# Review of a nanobody design against a Thermotogae protein

The target was a dinitrogenase iron-molybdenum cofactor biosynthesis domain-containing protein from Thermotogae.

Target sequence: MKIAVPVKEKSMNSIPDDRFARAKYFLIYDPETGNEEYIEPDNSVAHGAGPMAVNMLTKKGVDALIAFHLGGNAIQAIEAAGIAFYEAFVGTAKENIDAVLRKRK

Starting nanobody, numbered sequentially along the chain: EVQLVESGGGLVQPGGSLRLSCAASGRSISGYDMGWFRQAPGQEREFVALIYVLINFIDYSDSAKGRFTISRDNAKNTVYLQMNSLKPEDTGVYFCAAQSLTSYFDFYWGQGTQVTVSS

Here is the predicted structure of the unmutated complex.
Amino acid sequence: MKIAVPVKEKSMNSIPDDRFARAKYFLIYDPETGNEEYIEPDNSVAHGAGPMAVNMLTKKGVDALIAFHLGGNAIQAIEAAGIAFYEAFVGTAKENIDAVLRKRK
Amino acid sequence: EVQLVESGGGLVQPGGSLRLSCAASGRSISGYDMGWFRQAPGQEREFVALIYVLINFIDYSDSAKGRFTISRDNAKNTVYLQMNSLKPEDTGVYFCAAQSLTSYFDFYWGQGTQVTVSS
């Protein structure tokens, strides 16, 4: 199960970015392997930000997204993609991920 | 790689309709997210509509919702943009765009077709 978190820094200790589509990075974490992958969006091309980000997460095989907020089009895209959405709380990406993993037990 | 040729642009009065076509060659469009962007003079290229294949989702810009419809015909290897209730603000060059299912942000672009909405 892969979990995505928009983050401000390339670190599990980063706080989540409060913007999903315009996040500085996307952290993709695999709890099975402990692998951390960071994707820096390429802003050289104009795009529909929310659904395009959701589409990227789908291509990466993401199962769950943790974010503070999603816009209306992003919500529709997340539902279409079958990605579980968890509302972020104030804390690190690691703290948010750990809380989600405990809920799934 | 995929090659894209747009057609169907032209001059139309406000309230009118146009249907744009994007003929693809070299690759089947079934392997791509397909869409339309537009560019007015002196402005950045802006999103109009995209079909996301993997999530079976169609996204429209706020300005396109309710007036424009994107569709695809895999047998003809063609993508369409039906534009209704056209406004002067819709004037610009319309580009067909393709993104492979293995790419995240990069697009292949057509040459563009001019749409002019004027009295």

All structures and binding outcomes here are computed predictions, and none comes from an experiment.

## Trial 1: D33H/L50I

The way I see it, D33H/L50I was a large predicted loss for binding against the starting design, the first reference. In CDR1, Asp33 had formed a salt bridge with the target's Lys59 and a hydrogen bond with its Asn55, while Leu50 in CDR2 had only grazed target Met52. The variant could not be placed reliably. Losing the negative charge seemed the likelier cause, though the edits were not separated.

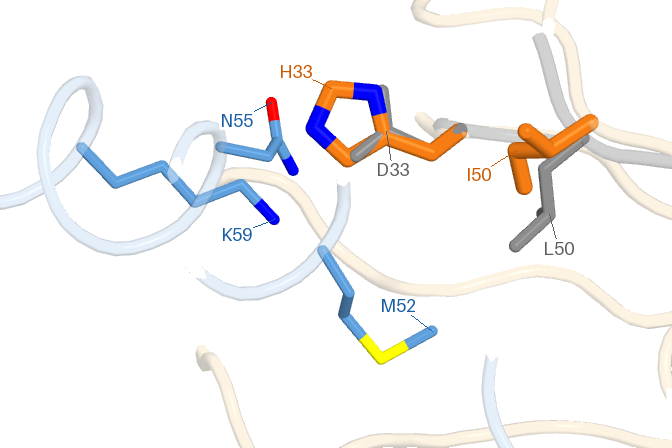
D33H/L50I laid onto the reference pose near target Met52, Asn55 and Lys59, with old side chains gray, new ones orange and target residues blue. Here and below, any dashes link polar atoms that lie close in one sampled model; the description keeps to bonds found in a majority of the models.

## Trial 2: D59E/S103A

The D59E/S103A variant was predicted to be a worse binder than the reference. In CDR2, Glu59 still touched the target's Pro51 but lacked the hydrogen bond that Asp59 had made to its Asn73. In CDR3, Ala103 kept the backbone hydrogen bond to target Lys59, which needed no serine hydroxyl. The longer acid may simply have fitted less well.

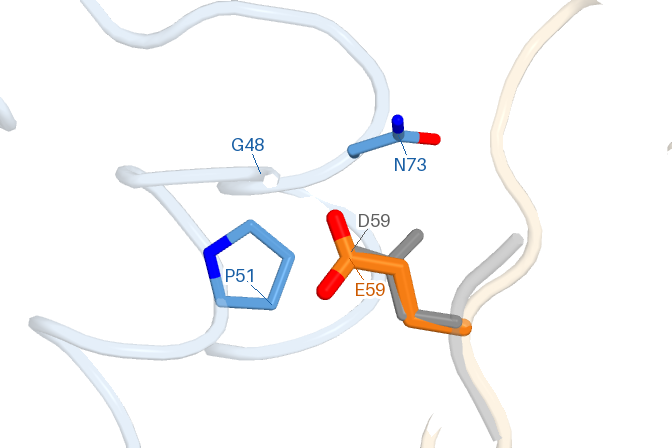
D59E with target Gly48, Pro51 and Asn73.

## Trial 3: Q99L/F105Y

In the Q99L/F105Y variant, the modelled bond with the target was stronger than in the reference. Leu99 gave up glutamine's hydrogen bond to target Lys59 and only brushed that residue and Asn55. Tyr105 kept phenylalanine's contacts with target Pro41 and Asp42 and also reached Met52 and Met56. Covering those nonpolar methionines may have outweighed the lost bond. Both CDR3 edits entered the reference.

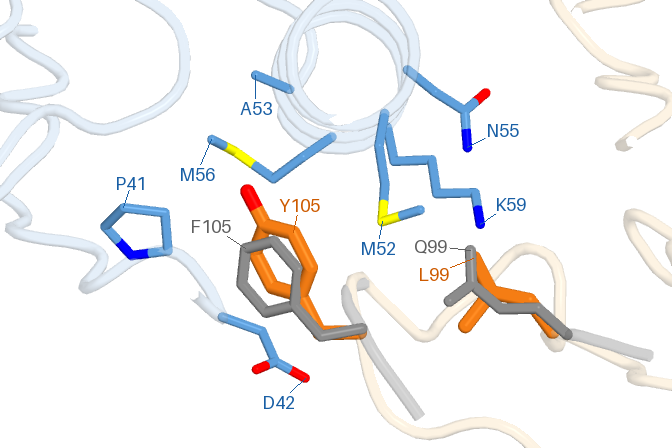
Q99L/F105Y with target Pro41, Asp42, Met52, Asn55, Met56 and Lys59.

## Trial 4: I55V/L101Q

The predicted outcome of I55V/L101Q for target engagement was a large loss. In CDR2, Ile55 had rested against target Thr58 and Ala81, and Val55 touched both, plus Asn55 and Ala80. Position 101 in CDR3 skimmed target Lys59 before and after. These contacts did not explain the drop.

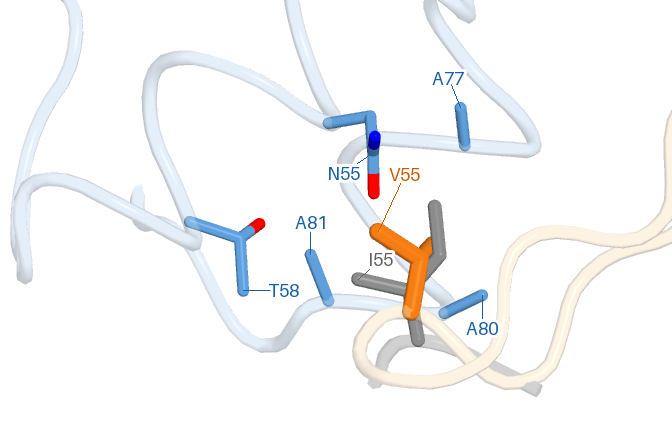
I55V with target Asn55, Thr58, Ala77, Ala80 and Ala81.

## Trial 5: Y52R/I55A

I read Y52R/I55A as a severe setback for predicted binding. The CDR2 ring of Tyr52 had lain against target Pro51, Met52 and Asn55, with a hydrogen bond to the Met52 backbone. No dependable binding arrangement emerged for the variant. Arginine brought charge to a largely nonpolar patch, and alanine offered less surface to target Thr58 and Ala81, so either could have contributed.

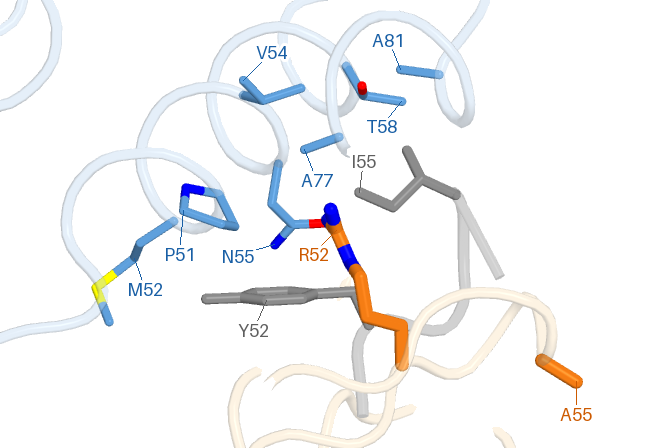
Y52R/I55A laid onto the reference pose near target Pro51, Met52, Asn55, Thr58 and Ala81.

## Trial 6: Y104L/Y105F

The Y104L/Y105F variant was predicted to bind about as well as the reference. In CDR3, Leu104 lost tyrosine's hydrogen bond to target Lys60, but kept the contacts with Met56, Lys59 and Lys60 and added Ile39. Phe105 also reached target Ile39, while leaving Met52 and Met56. The changes may have offset each other, and neither was carried forward from this trial.

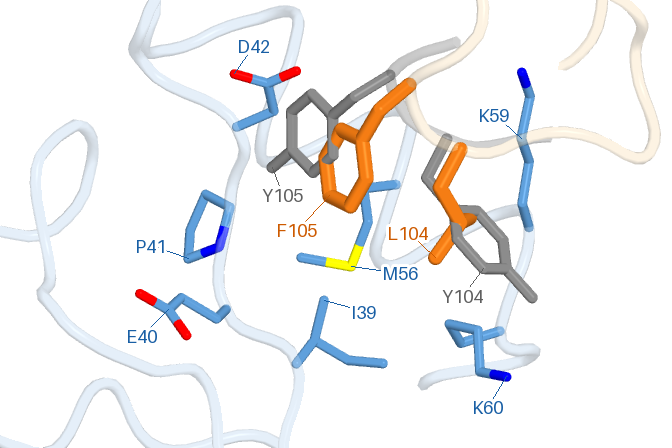
Y104L/Y105F with target Ile39, Pro41, Asp42, Met56, Lys59 and Lys60.

## Trial 7: D33S/Y52V

With D33S/Y52V, the computed hold on the target was far weaker than the reference's. The variant's position on the target was uncertain. Serine could not replace Asp33's salt bridge to target Lys59, and valine offered much less surface than Tyr52 to target Pro51 and Met52. Either loss could have been responsible.

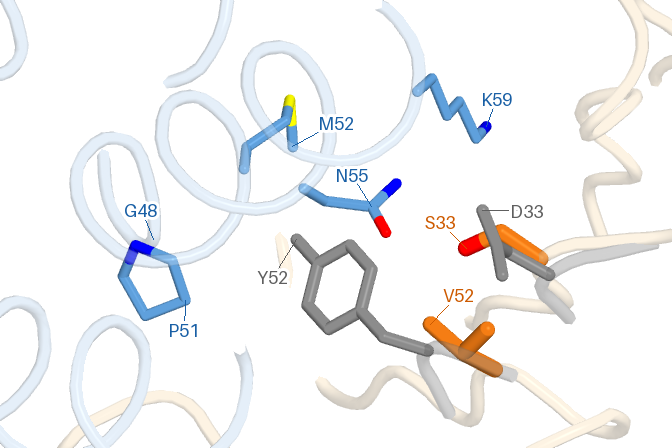
D33S/Y52V laid onto the reference pose near target Pro51, Met52, Asn55 and Lys59.

## Trial 8: F57T/F107W

The result of F57T/F107W was a steep fall in predicted engagement. In CDR2, Phe57 had covered target Pro51, Gln76, Ala77 and Ala80, whereas Thr57 just reached Ala80. In CDR3, Trp107 met target Met52 as phenylalanine had. Other contacts shifted too: the binder's Asp59 lost its hydrogen bond to target Asn73, and its Tyr104 moved off target Lys59. Removing the ring at 57 looked like the main cost, though it was not tested alone.

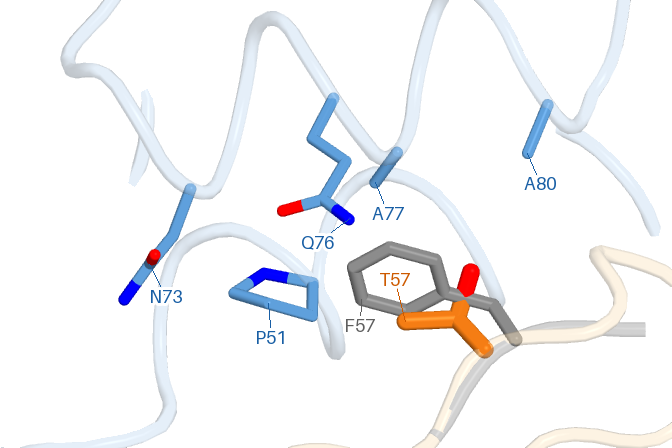
F57T with target Pro51, Asn73, Gln76, Ala77 and Ala80.

## Trial 9: D33T/Y105W

To my eye, D33T/Y105W was a heavy loss for predicted binding. The modelling gave no trustworthy complex. Threonine removed the charge facing target Lys59, and tryptophan may have been too bulky for Tyr105's place among target Pro41, Asp42, Met52 and Met56.

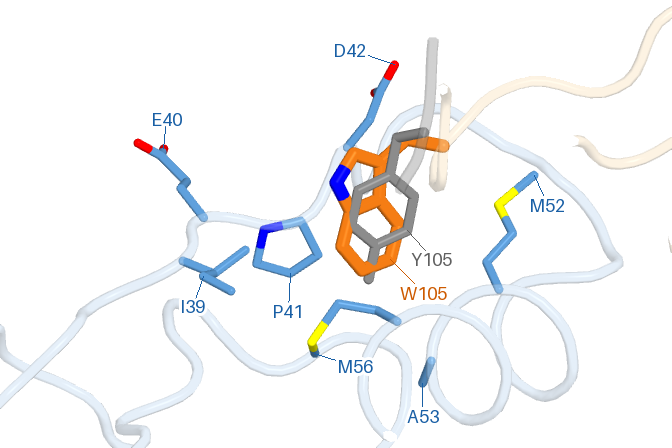
Y105W with target Pro41, Asp42, Met52 and Met56.

## Trial 10: Y52F/I55Y

The Y52F/I55Y variant was a better predicted binder than the reference. Phe52 lost the hydrogen bond to the target's Met52 backbone but kept the ring contacts with Pro51, Met52 and Asn55. Tyr55 spread across target Val54, Asn55, Ala77, Ala80 and Ala81 and hydrogen-bonded to the Pro51 backbone. The binder's Leu54 picked up target Thr58, which Ile55 had touched, while its Tyr105 left target Met56.

The small alanine side chains plausibly left room for a ring to lie against the helix, although the gain belonged to the pair. Both edits joined the reference.

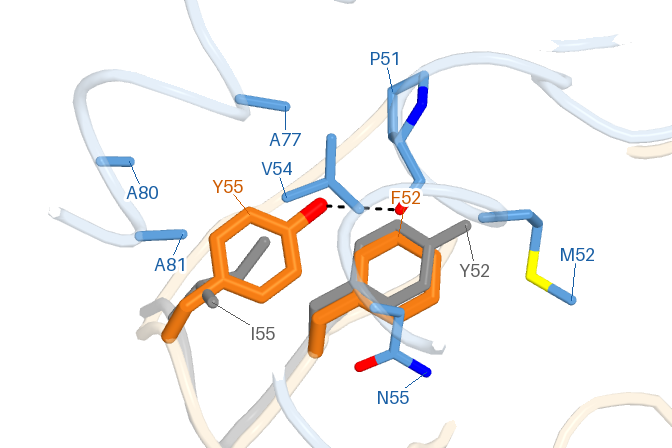
Y52F/I55Y with target Pro51, Met52, Val54, Asn55, Ala77, Ala80 and Ala81.

## Trial 11: F52L/L54V

In the F52L/L54V variant, the predicted association was much weaker than in the reference. No convincing placement was found. Leucine removed the flat ring against target Pro51, Met52 and Asn55, and valine shortened the side chain that had reached target Thr58 and Lys59. Nonpolar character alone was apparently not enough in this part of CDR2.

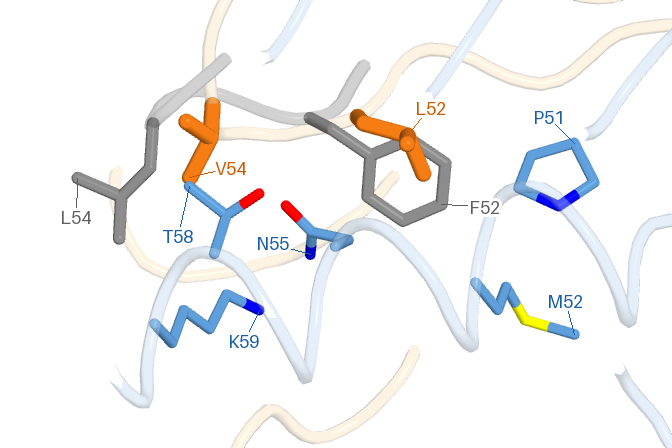
F52L/L54V with target Pro51, Met52, Asn55, Thr58 and Lys59.

## Trial 12: L50F/F107R

For modelled engagement, L50F/F107R brought a large decline. Phe50 made no lasting target contact, where leucine had grazed target Met52. Arg107 left that methionine and formed a salt bridge with target Asp42. The binder's Tyr104 shifted from target Lys59 toward Pro41 and Asp42, Ser103 lost its backbone bond to target Lys59, and framework Phe47 left target His47. The new salt bridge apparently did not make up for this rearrangement.

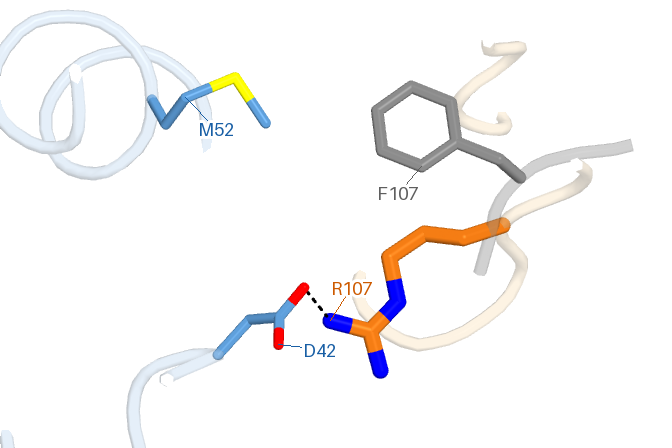
F107R with target Asp42 and Met52.

## Trial 13: D33E/Y55H

As I see it, D33E/Y55H was a major loss for computed binding. The complex could not be modelled with confidence. Glutamate kept the charge, but its extra length may have misaligned it with target Asn55 and Lys59. Histidine was smaller and more polar than Tyr55 and may have missed the target's Pro51 backbone. The two effects could not be told apart.

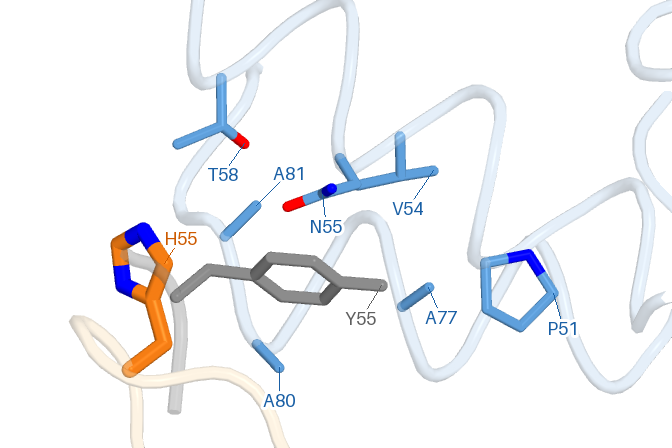
Y55H laid onto the reference pose near target Pro51, Val54, Asn55, Ala77, Ala80 and Ala81.

## Trial 14: D59Y/L99F

The D59Y/L99F variant was expected to be a far poorer binder than the reference. By this stage, the binder's Asp59 touched only target Pro51, and its Leu99 lay against target Met52. The variant had no well-defined position on the target. Larger rings may have crowded these sites, but no contacts were available to confirm that.

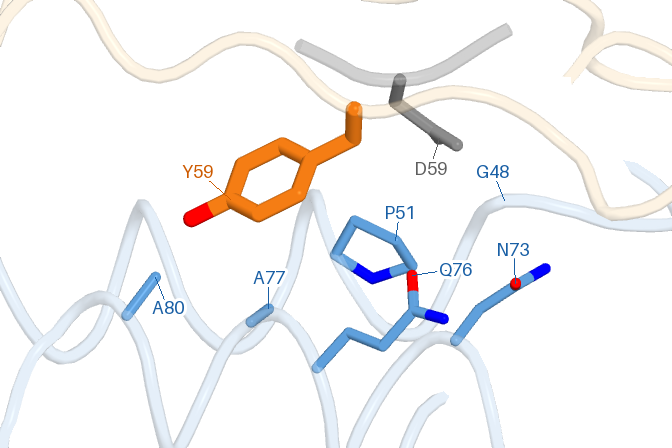
D59Y with target Gly48, Pro51, Asn73 and Gln76.

## Trial 15: Y55R/Y104V

With Y55R/Y104V, the predicted grip on the target was far weaker than the reference's. Again, the placement was unreliable. Arginine probably suited the alanine-rich surface beneath Tyr55 poorly, and valine may have been too short to span target Ile39, Met56, Lys59 and Lys60 as Tyr104 had.

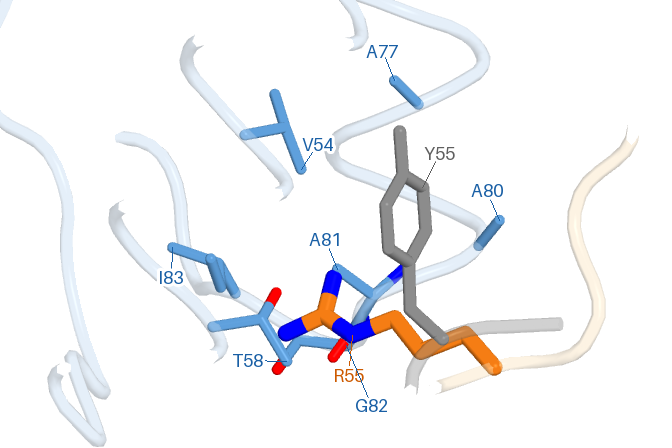
Y55R laid onto the reference pose near target Val54, Thr58, Ala77, Ala80 and Ala81.

## Trial 16: S100P/Y104L

The predicted outcome of S100P/Y104L for target engagement was an improvement. Pro100 kept serine's backbone hydrogen bond to target Lys59. Leu104 retained the contacts with target Ile39, Met56, Lys59 and Lys60, without the hydrogen bond to Lys60. Framework Phe37 gained a contact with target His47.

Proline may have stiffened CDR3 in a useful shape. However, Y104L had appeared earlier only with a different partner and reference, so neither edit could take sole credit. Both were kept.

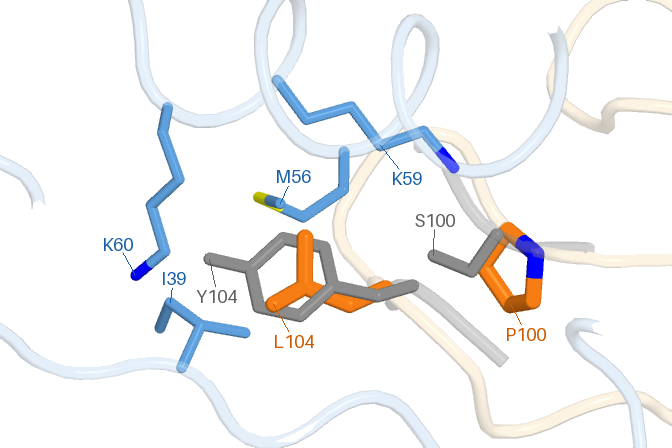
S100P/Y104L with target Ile39, Met56, Lys59 and Lys60.

## The final design

The best design carried Y52F/I55Y/Q99L/S100P/Y104L/F105Y. It was predicted to bind far better than the start, with a confidently modelled interface.

Final sequence: EVQLVESGGGLVQPGGSLRLSCAASGRSISGYDMGWFRQAPGQEREFVALIFVLYNFIDYSDSAKGRFTISRDNAKNTVYLQMNSLKPEDTGVYFCAALPLTSLYDFYWGQGTQVTVSS

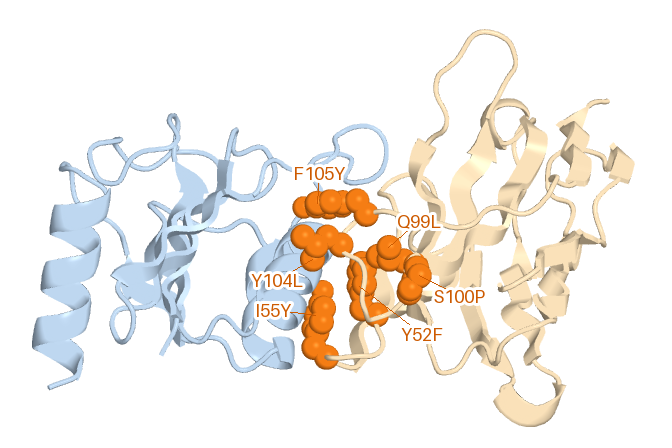
The final complex, with the target pale blue, the binder pale orange and side chains that differ from the start as orange spheres.

## What this target wants from a binder

The predictions favored a polar anchor on the target's Lys59. The binder's Asp33 supplied a salt bridge to it and a hydrogen bond to target Asn55, while the backbone at binder positions 100 and 103 also bonded to that lysine. Every replacement of Asp33, even glutamate, fared far worse, though always alongside another edit.

In CDR2, they favored aromatic rings over the target's helices: Phe52 against target Pro51 and Met52, Tyr55 across target Val54 and the alanines at 77, 80 and 81, and Phe57 from target Pro51 to Ala80. The binder's Leu54 covered target Thr58 and Lys59.

In CDR3, they favored Leu99 and Pro100, with Leu104 against target Ile39, Met56 and Lys60. Tyr105 and Phe107 supplied rings against target Val45 and Met52. Framework Phe37 and Phe47 met target His47, and Trp109 met target Val45.

The predictions argued against smaller or charged residues in place of the CDR2 rings, larger residues at binder position 59, and trading Phe107's nonpolar contact for a salt bridge. All of these cautions came from paired edits. Hydrogen bonds from the original side chains at binder positions 52, 99 and 104 appeared expendable, since each was given up in a variant with better predicted binding.